Antibody Fv design against an Enterococcus SMI1/KNR4 family protein

The target was an SMI1/KNR4 family protein from Enterococcus, or possibly one domain of it. The binder was an antibody Fv, with heavy (HC) and light (LC) variable domains each numbered sequentially. All structures and binding outcomes here came from computer prediction, and none was measured.

Target sequence: MRNGMLELTDRVGLDYYFVSLSTEKDSLVIRSLNNYCKPIDKAVKLAEIEELTFGAEGELDFICFDYEEEHYHFIDYGNHLMPFLSDILRPLSVSY

Starting Fv: VH: EVKLQESGPSLVKPSQTLSLTCSVTGDSVTSGLRSWIRQFPGNRLEYMGFVFRKDLTLYNPSLKSRISITRDTSKNQYYLDLNSVTTEDTAVYYCANHGYPYWGQGTTVTVSS VL: DIELTQSPATLSVTPGNSVSISCRASQSLTDDDDDLIIFWYQQKSHESPRLLIKYNNELESGIPSRFSGSGSGTDFTLSINSVETEDLAVYFCQQTQDLILTFGGGTKLEIK

The predicted pose of the binder on its target:
């Protein structure tokens, strides 16, 4: 389980969430960090992730992907979110 | 090379608002979690909070009713406002990056009559 | 909040000897034993903190190899082998797993 910051873009717009990330079988589970944070509860099936990208923007490392018409943009704020997500998502990013 | 530089008054009277500026060079103010940290007499460090894109903020709950952290992207600066100060707010105030090891030089603020 | 307790508060050492500084977390900073997320800082008089060790055991670029970090679970240690007079400072641990960062109370290293 790993804490993170999620920039989520949907049909309505873009917003930020403070999240706790974990894995459950074949899914990435995304929940609010605590009861005082903006609520979010998502289960992202790993096999259905599209457009997976790893990168950096300024001094912030990020991982982003598309899932069910939403754009997920995770930000590593210095807590090793990148190694955590890389271990989960690396099989999906393998290219020829 | 990111550089963070604090500026503002060194003396503030009790009940007033402490207002500080952090000037960011070498990076955009929006490209990091722009934070404030203070150090009390006796060395104790306290994380105060950050500001990010779309003015997303996080504040230490101990300060939530008194603290405001804002930014101005056109000046590449971010700011601390701490309301209703007391002598217990006397500290060295640092601007810093959350998760990166860049700290400003710090600015000493004394709250005294 | 994750509370960090440092010990000792003050440490006196003769140059050339080795010392260890303890940092105890109120809850585990490791998840599945793979995630060490404690940072160590050195602060000399009238200076801002300087990063020594990141991610518990990674030496920051430019920091002498006599500094090292170790630990797991709730207990973490900063070690200084063969202390030099320039190591006179206060040392802090910091957790970065939570968004609200917390710091240890500091350990003042004095040179005899």
């Amino acid at each position: 389980m790993r804490n993170g910051m999620l920039e989520l873009t949907d049909r309505v717009g873009l917003d930020y969430y403070f999240v706790s990330l974990s894995t459950e079988k074949d899914s990435l589970v995304i929940r609010s960090l605590n009861n005082y944070c903006k609520p979010i509860d998502k289960a992202v099936k790993l096999a259905e992730i599209e457009e997976l990208t790893f990168g950096a923007e300024g001094e912030l490392d990020f991982i982003c992907f598309d899932y069910e018409e939403e754009h997920y943009h995770f930000i590593d704020y210095g807590n090793h979110l990148m190694p955590f997500l890389s271990d989960i998502l690396r099989p999906l990013s393998v290219s020829y | 090379e990111v550089k963070l530089q604090e500026s503002g008054p060194s003396l503030v009277k009790p009940s007033q608002t402490l207002s500080l500026t952090c000037s960011v060079t070498g990076d955009s103010v929006t490209s990091g979690l722009r934070s404030w940290i203070r150090q009390f007499p006796g060395n104790r460090l306290e994380y105060m909070g950050f500001v990010f894109r779309k003015d997303l903020t996080l504040y230490n709950p101990s300060l939530k009713s008194r603290i405001s952290i804002t930014r101005d992207t056109s000046k590449n600066q971010y700011y601390l406002d701490l309301n209703s100060v007391t002598t217990e707010d006397t500290a060295v105030y640092y601007c810093a990056n959350h998760g990166y090891p860049y700290w400003g030089q710090g600015t000493t603020v004394t709250v005294s009559s | 909040d994750i509370e960090l307790t440092q010990s000792p508060a003050t440490l006196s050492v003769t140059p050339g000897n080795s010392v260890s500084i303890s940092c105890r977390a109120s809850q585990s900073l490791t998840d599945d034993d793979d995630d060490l997320i404690i940072f160590w800082y050195q602060q000399k008089s009238h200076e801002s903190p300087r990063l020594l060790i990141k991610y518990n055991n990674e030496l920051e670029s430019g920091i002498p190899s006599r500094f090292s970090g170790s630990g797991s679970g709730t207990d973490f240690t900063l070690s200084i082998n063969s202390v030099e007079t320039e190591d006179l400072a206060v040392y802090f641990c910091q957790q970065t797993q939570d968004l609200i960062l917390t710091f240890g109370g500091g350990t003042k290293l004095e040179i005899k």

The target site consisted mostly of strands and loops. The strands supplied hydrophobic side chains, including Met5, Tyr16, Phe18, Leu60 and Ile75, along with the charged Arg2 and Glu57. The loops contributed Glu59 and the stretch from Asp76 to His80. Each candidate was made from the best design so far, called the template, and compared with it.

1. LC D31H together with LC L99E ranked about level with the template, and neither was kept. In CDR-L1, His31 rested against target Met1, which aspartate had only grazed. In CDR-L3, Leu99 had lain against target Phe18 and Tyr77, whereas Glu99 kept Phe18, reached target Leu33 and hydrogen-bonded to target Asn34. Elsewhere, HC Arg53 gained a salt bridge to target Glu7, but HC His98 lost its hydrogen bond to the target Tyr77 backbone. Gains and losses may have cancelled.

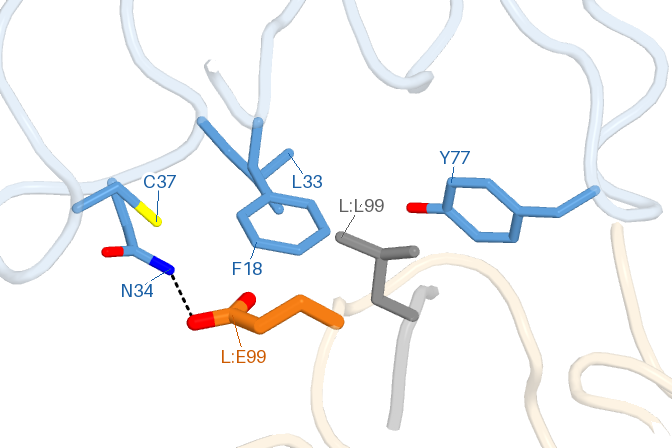
LC L99E near target Phe18, Leu33, Asn34 and Tyr77, with the old side chain in gray, the new one in orange and target residues in blue. Dashes in these pictures mark polar contacts in a single prediction; the text goes by what most predictions agree on, which may be fewer bonds.

2. HC L58I left predicted binding essentially unchanged and was not adopted. Leucine and isoleucine at this CDR-H2 position both leaned on target Phe18. The two are equally large and similarly hydrophobic, so the contact apparently tolerated a shift in branching.

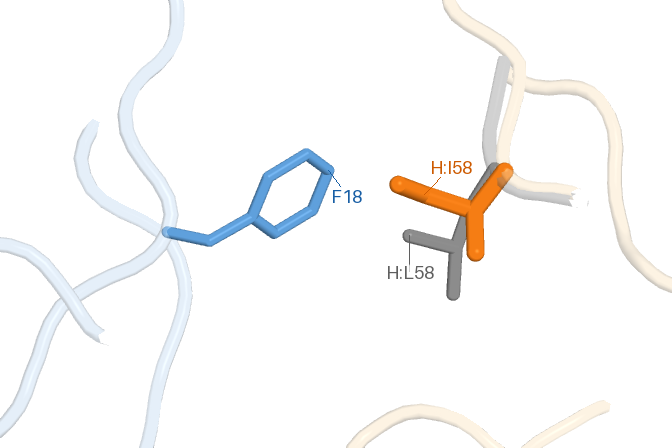
HC L58I beside target Phe18.

3. HC L56N was predicted to diminish binding, so the template stayed. Leu56 in CDR-H2 had spanned target Tyr16 and Phe18, but asparagine reached only Tyr16, and HC Leu33 also came away from target Tyr77. A polar amide was probably a poor replacement for a hydrocarbon side chain against these aromatic rings.

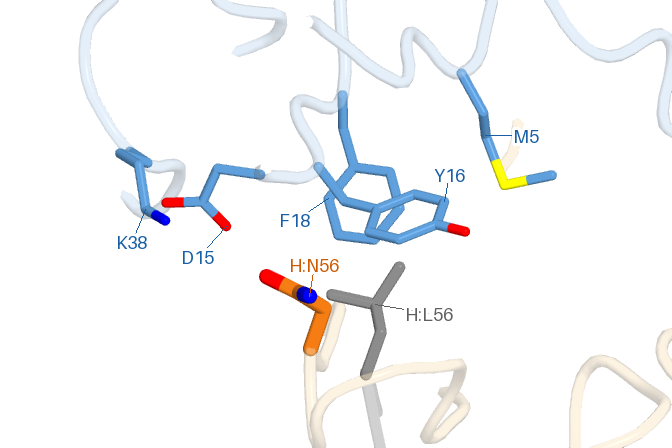
HC L56N with target Met5, Tyr16 and Phe18.

4. LC D35N made no real difference to the ranking and was dropped. Asp35 in CDR-L1 had just brushed target Arg2, and asparagine made no consistent target contact. A salt bridge appeared between HC Arg34 and target Glu59, with no net benefit. The charge at LC 35 seemed to matter little in this template.

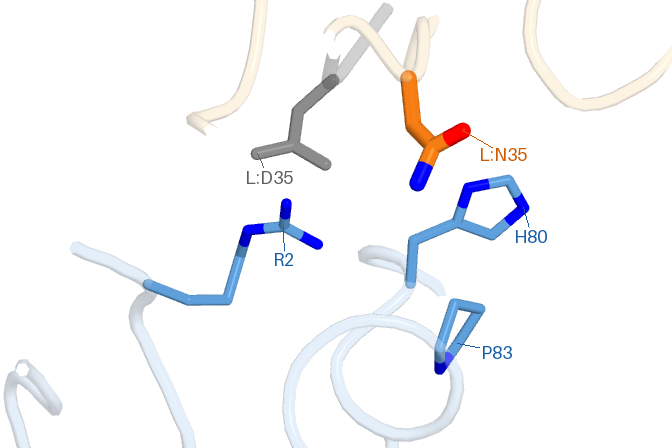
LC D35N near target Arg2 and His80.

5. LC L99M tied with the template in the prediction, and leucine was retained. Methionine covered the same target residues, Phe18 and Tyr77, while HC Arg53 lost its contact with target Tyr16. Taken with candidate 1, this suggested that LC 99 accepted some variety in side chain.

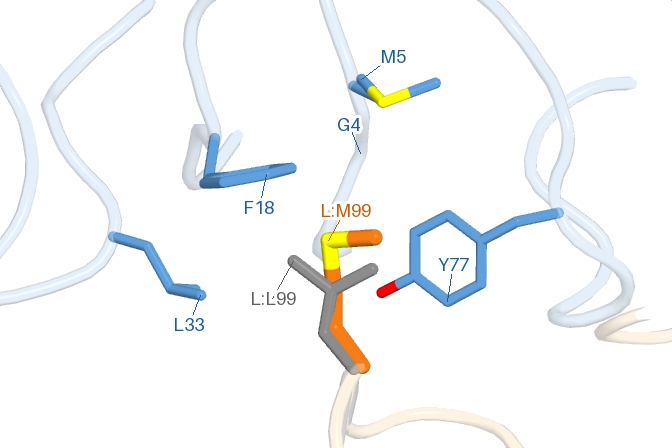
LC L99M with target Phe18 and Tyr77.

6. HC F52V combined with HC L56H ranked far worse, and both were discarded. In CDR-H2, Phe52 had nestled among target Met5, Tyr16, Leu60 and Ile75, with Leu56 against Tyr16 and Phe18. The candidate could not be placed confidently on the target, so its contacts could not be read. Shrinking one hydrophobic side chain while making another more polar plausibly undermined this patch, though their separate effects were unknown.

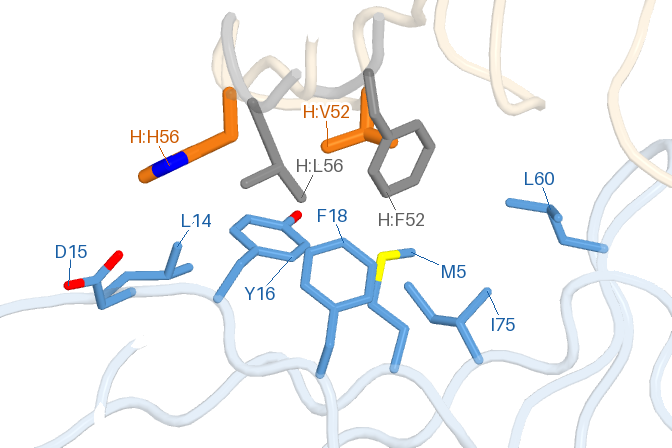
HC F52V and HC L56H with target Met5, Tyr16, Phe18, Leu60 and Ile75.

7. With HC L33A, the Fv was expected to be a much weaker binder, and the template stood. Leu33 in CDR-H1 had pressed against target Tyr77, and the alanine version gave no reliable binding arrangement. A methyl group was presumably too short to cover the ring, although the leucine may also have supported the surrounding binder loops.

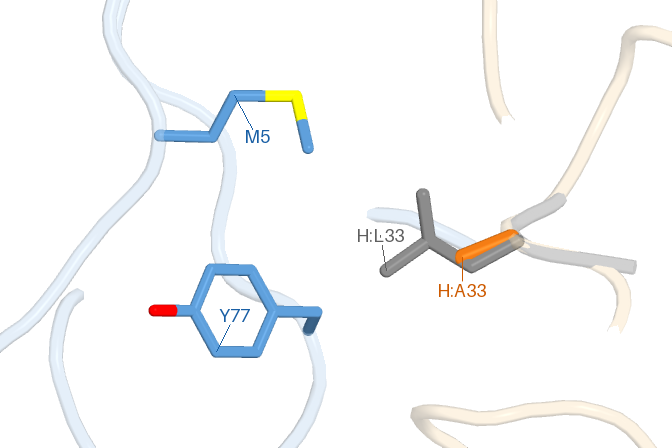
HC L33A near target Met5 and Tyr77.

8. LC E58D came out even in the prediction and was set aside. Glu58 in CDR-L2 had only skimmed target His80, and the shorter aspartate had no lasting contact. The salt bridge between HC Arg34 and target Glu59 reappeared, again without a net gain. This peripheral position seemed to have little to lose.

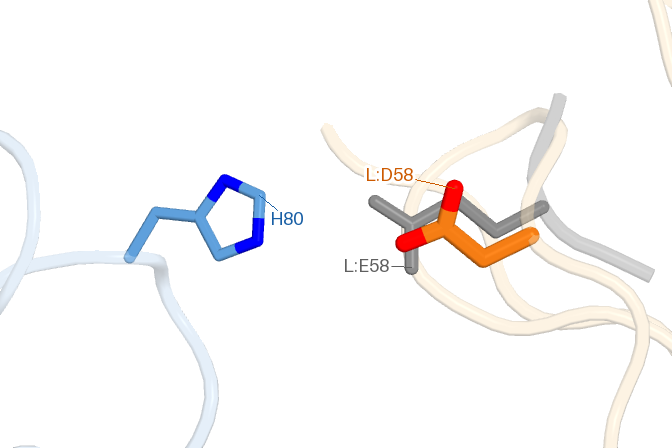
LC E58D beside target His80.

9. HC S31N was predicted to boost binding, and this candidate became the template. Ser31 in CDR-H1 had hovered along the target stretch from Glu57 to Leu60, making only marginal contact. Asparagine settled against Glu57. Its extra length probably closed a small gap, while its neutral, polar amide suited an acidic part of the surface.

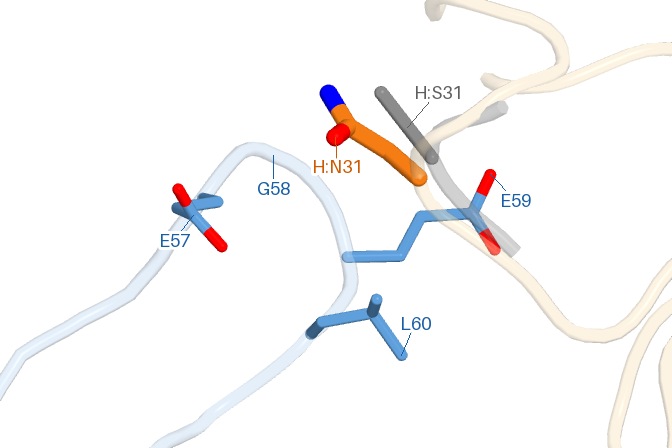
HC S31N alongside target Glu57, Gly58, Glu59 and Leu60.

10. HC G99N came out ahead in the prediction and was carried forward with HC S31N. Gly99 in CDR-H3, having no side chain, had scarcely reached target Tyr77. Asparagine packed against target Leu60 and Tyr77 and hydrogen-bonded to the target Glu59 backbone. It likely filled unused space between the two target loops while offering a partner to an exposed backbone group.

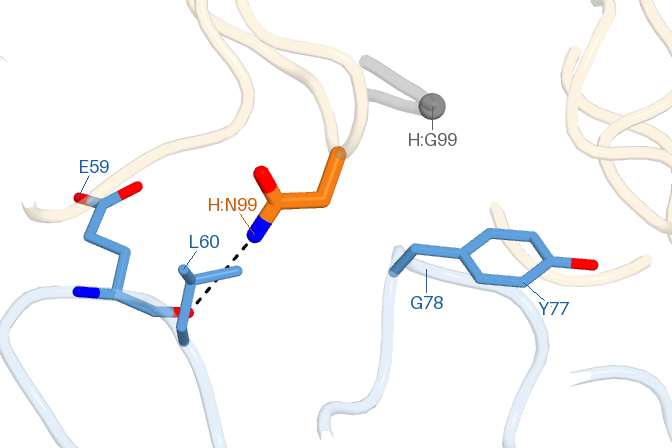
HC G99N among target Glu59, Leu60, Tyr77 and Gly78.

11. The pair HC D27R and LC Y55F was inferior by the score and was not kept. Asp27 in CDR-H1 had been in faint contact with target Gly58 and Glu59. Arginine lay against Glu59, but formed no salt bridge despite the opposite charge. Phe55 in CDR-L2 met target His80 just as tyrosine had. HC Asn31 traded its packing on target Glu57 for a backbone hydrogen bond to Glu59, which also lost HC Tyr102 and gained a salt bridge from HC Arg34. These mixed changes did not clearly explain the decline or tie it to either substitution.

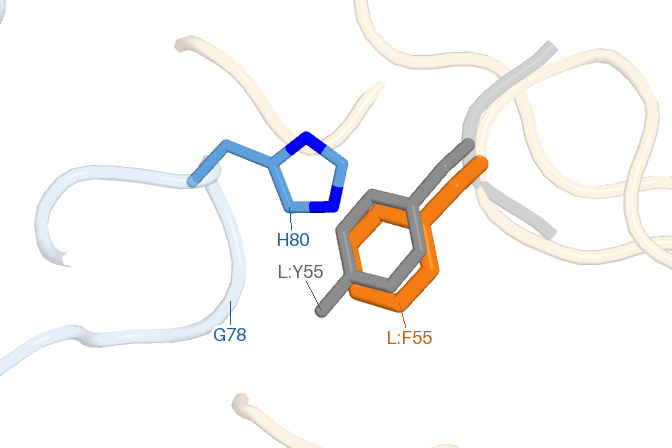
LC Y55F near target Gly78 and His80.

12. HC F52L fell far behind in the prediction, leaving the template in place. Of the target residues around the phenylalanine (Met5, Tyr16, Leu60 and Ile75), leucine retained only Leu60. HC Asn31, Lys54 and Tyr102 also lost contacts, and a new salt bridge from LC Asp34 to target Arg2 did not compensate. Hydrophobicity alone appeared insufficient here, with the reach and flat face of the ring probably needed to span the patch.

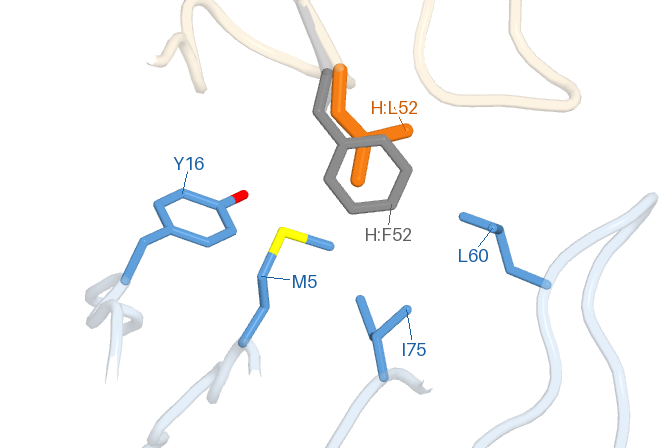
HC F52L with target Met5, Tyr16, Leu60 and Ile75.

13. HC L56F ranked worse, so Leu56 remained. Phenylalanine kept the leucine's contacts with target Tyr16 and Phe18 and added Met5. HC Arg53 and LC Ile37 also gained contacts, while HC Tyr102 lost target Glu59. The contacts alone did not account for the result, though the bulkier ring may have shifted the fit. Together with candidate 3, this pointed to a preference for a medium-sized aliphatic side chain.

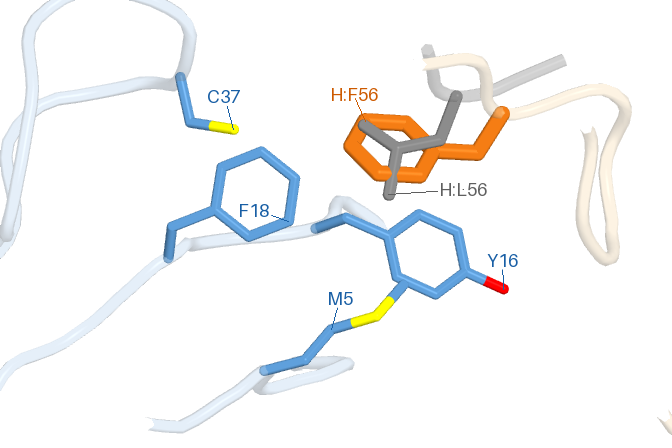
HC L56F against target Met5, Tyr16 and Phe18.

14. HC H98Q plus LC I37P was predicted to diminish binding sharply, and neither went forward. His98 in CDR-H3 had both packed against target Tyr77 and hydrogen-bonded to its backbone, whereas glutamine hardly reached it. Ile37 in CDR-L1 had rested on target Asn79, and proline made no stable contact. New hydrogen bonds to target Asp76 and His80 formed elsewhere, while contacts with target Met1, Glu57 and Glu59 were lost. Both substitutions loosened the hold on the same target loop, so either or both could have been responsible.

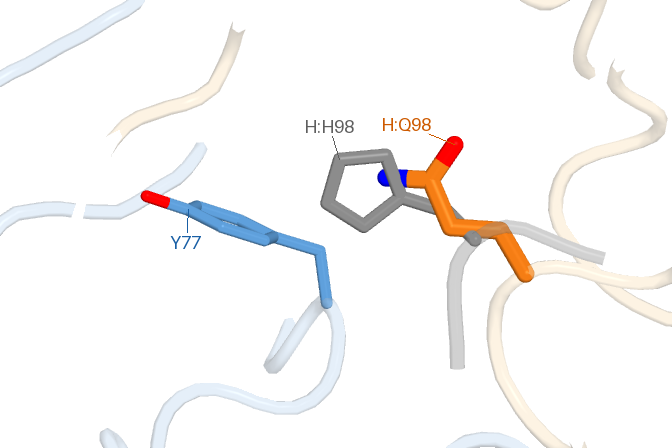
HC H98Q beside target Tyr77.

15. With LC D31Y and LC T96S, the candidate was expected to be a stronger binder, and both substitutions entered the template. LC Asp31 had lain against target Met1. Tyrosine instead packed on target Arg2 and hydrogen-bonded to Asn79, while LC Asp34 also left Met1. Ser96 in CDR-L3, like threonine before it, only grazed target Tyr77, Gly78 and Asn79. A long aromatic side chain with a polar tip could plausibly bridge Arg2 and Asn79, contacts that histidine had not made in candidate 1. Still, neither substitution was tested alone, so the gain belonged to the pair.

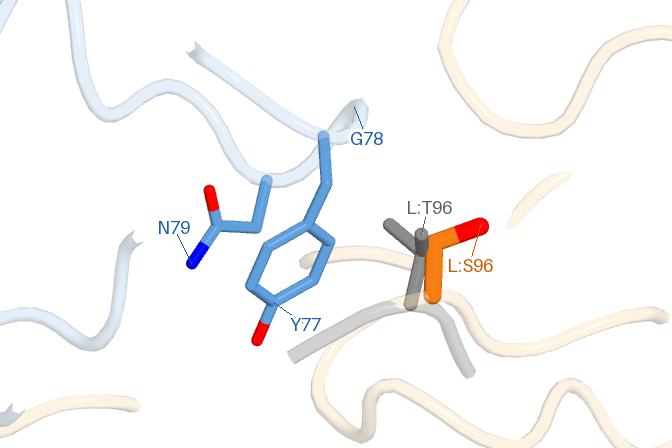
LC T96S near target Tyr77, Gly78 and Asn79.

16. HC F52S ranked much worse and was rejected. Serine kept only a glancing contact with target Met5 and none with Tyr16, Leu60 or Ile75. HC Phe50 came off target Phe18, and HC Tyr100 lost its packing on target Glu59. New contacts from HC Asn31, Arg53 and Leu56 did not make up the difference. As with the other replacements for Phe52, the smaller side chain probably left the hydrophobic patch poorly covered.

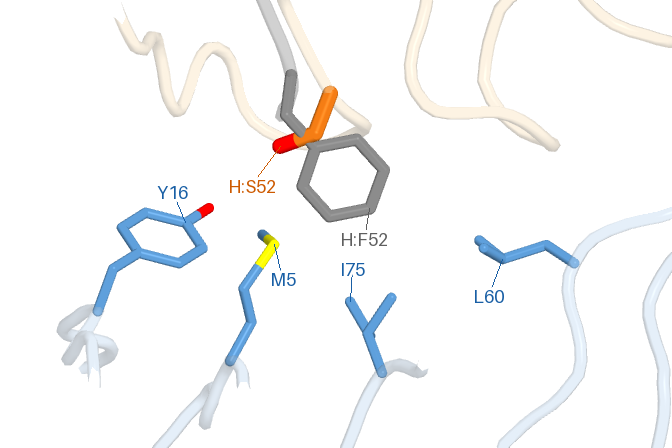
HC F52S with target Met5, Tyr16, Leu60 and Ile75.

The best design overall was candidate 15, carrying HC S31N, HC G99N, LC D31Y and LC T96S. It ranked far better than the starting Fv, and its interface was predicted with confidence.

Final Fv: VH: EVKLQESGPSLVKPSQTLSLTCSVTGDSVTNGLRSWIRQFPGNRLEYMGFVFRKDLTLYNPSLKSRISITRDTSKNQYYLDLNSVTTEDTAVYYCANHNYPYWGQGTTVTVSS VL: DIELTQSPATLSVTPGNSVSISCRASQSLTYDDDDLIIFWYQQKSHESPRLLIKYNNELESGIPSRFSGSGSGTDFTLSINSVETEDLAVYFCQQSQDLILTFGGGTKLEIK

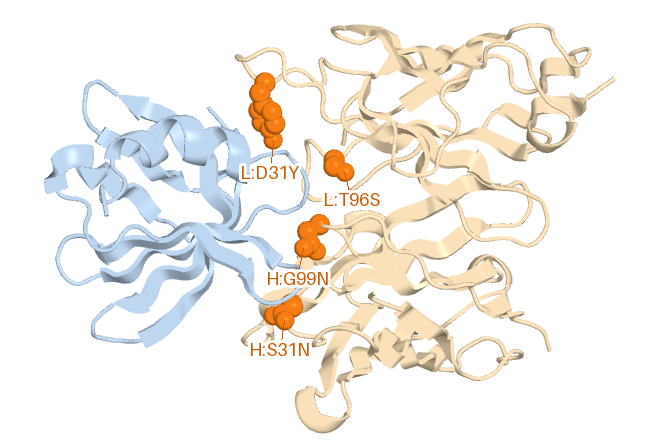
The whole final complex, with the target in pale blue, the binder in pale orange and side chains that differ from the start as orange spheres.

The predictions favored, above all, a well-fitted hydrophobic centre. This meant the aromatic ring of HC Phe52 over target Met5, Tyr16, Leu60 and Ile75, the medium-sized HC Leu56 across target Tyr16 and Phe18, and HC Leu33 against target Tyr77. They also favored keeping HC His98 and LC Ile37 on the loop bearing target Tyr77 and Asn79, although those two were only changed together.

Around that centre, the predictions favored neutral polar side chains long enough to reach the target. In the final model, HC Asn31 packed on target Glu57 and hydrogen-bonded to its backbone. HC Asn99 kept its Tyr77 contact, while the target Glu59 backbone was bonded by HC Asp27 and Tyr100. LC Tyr31, introduced alongside Ser96, linked target Arg2 and Asn79, and LC Asp33 and Asp35 formed salt bridges to Arg2. The substitutions tried at HC 58 and at LC 35, 58 and 99 had little net effect on the starting design.

The changes to avoid, by these predictions, were smaller side chains at HC 52 or HC 33, a polar or bulkier one at HC 56, and the pairings of HC D27R with LC Y55F and HC H98Q with LC I37P. Extra salt bridges elsewhere did not rescue a candidate that had lost its fit at the hydrophobic centre.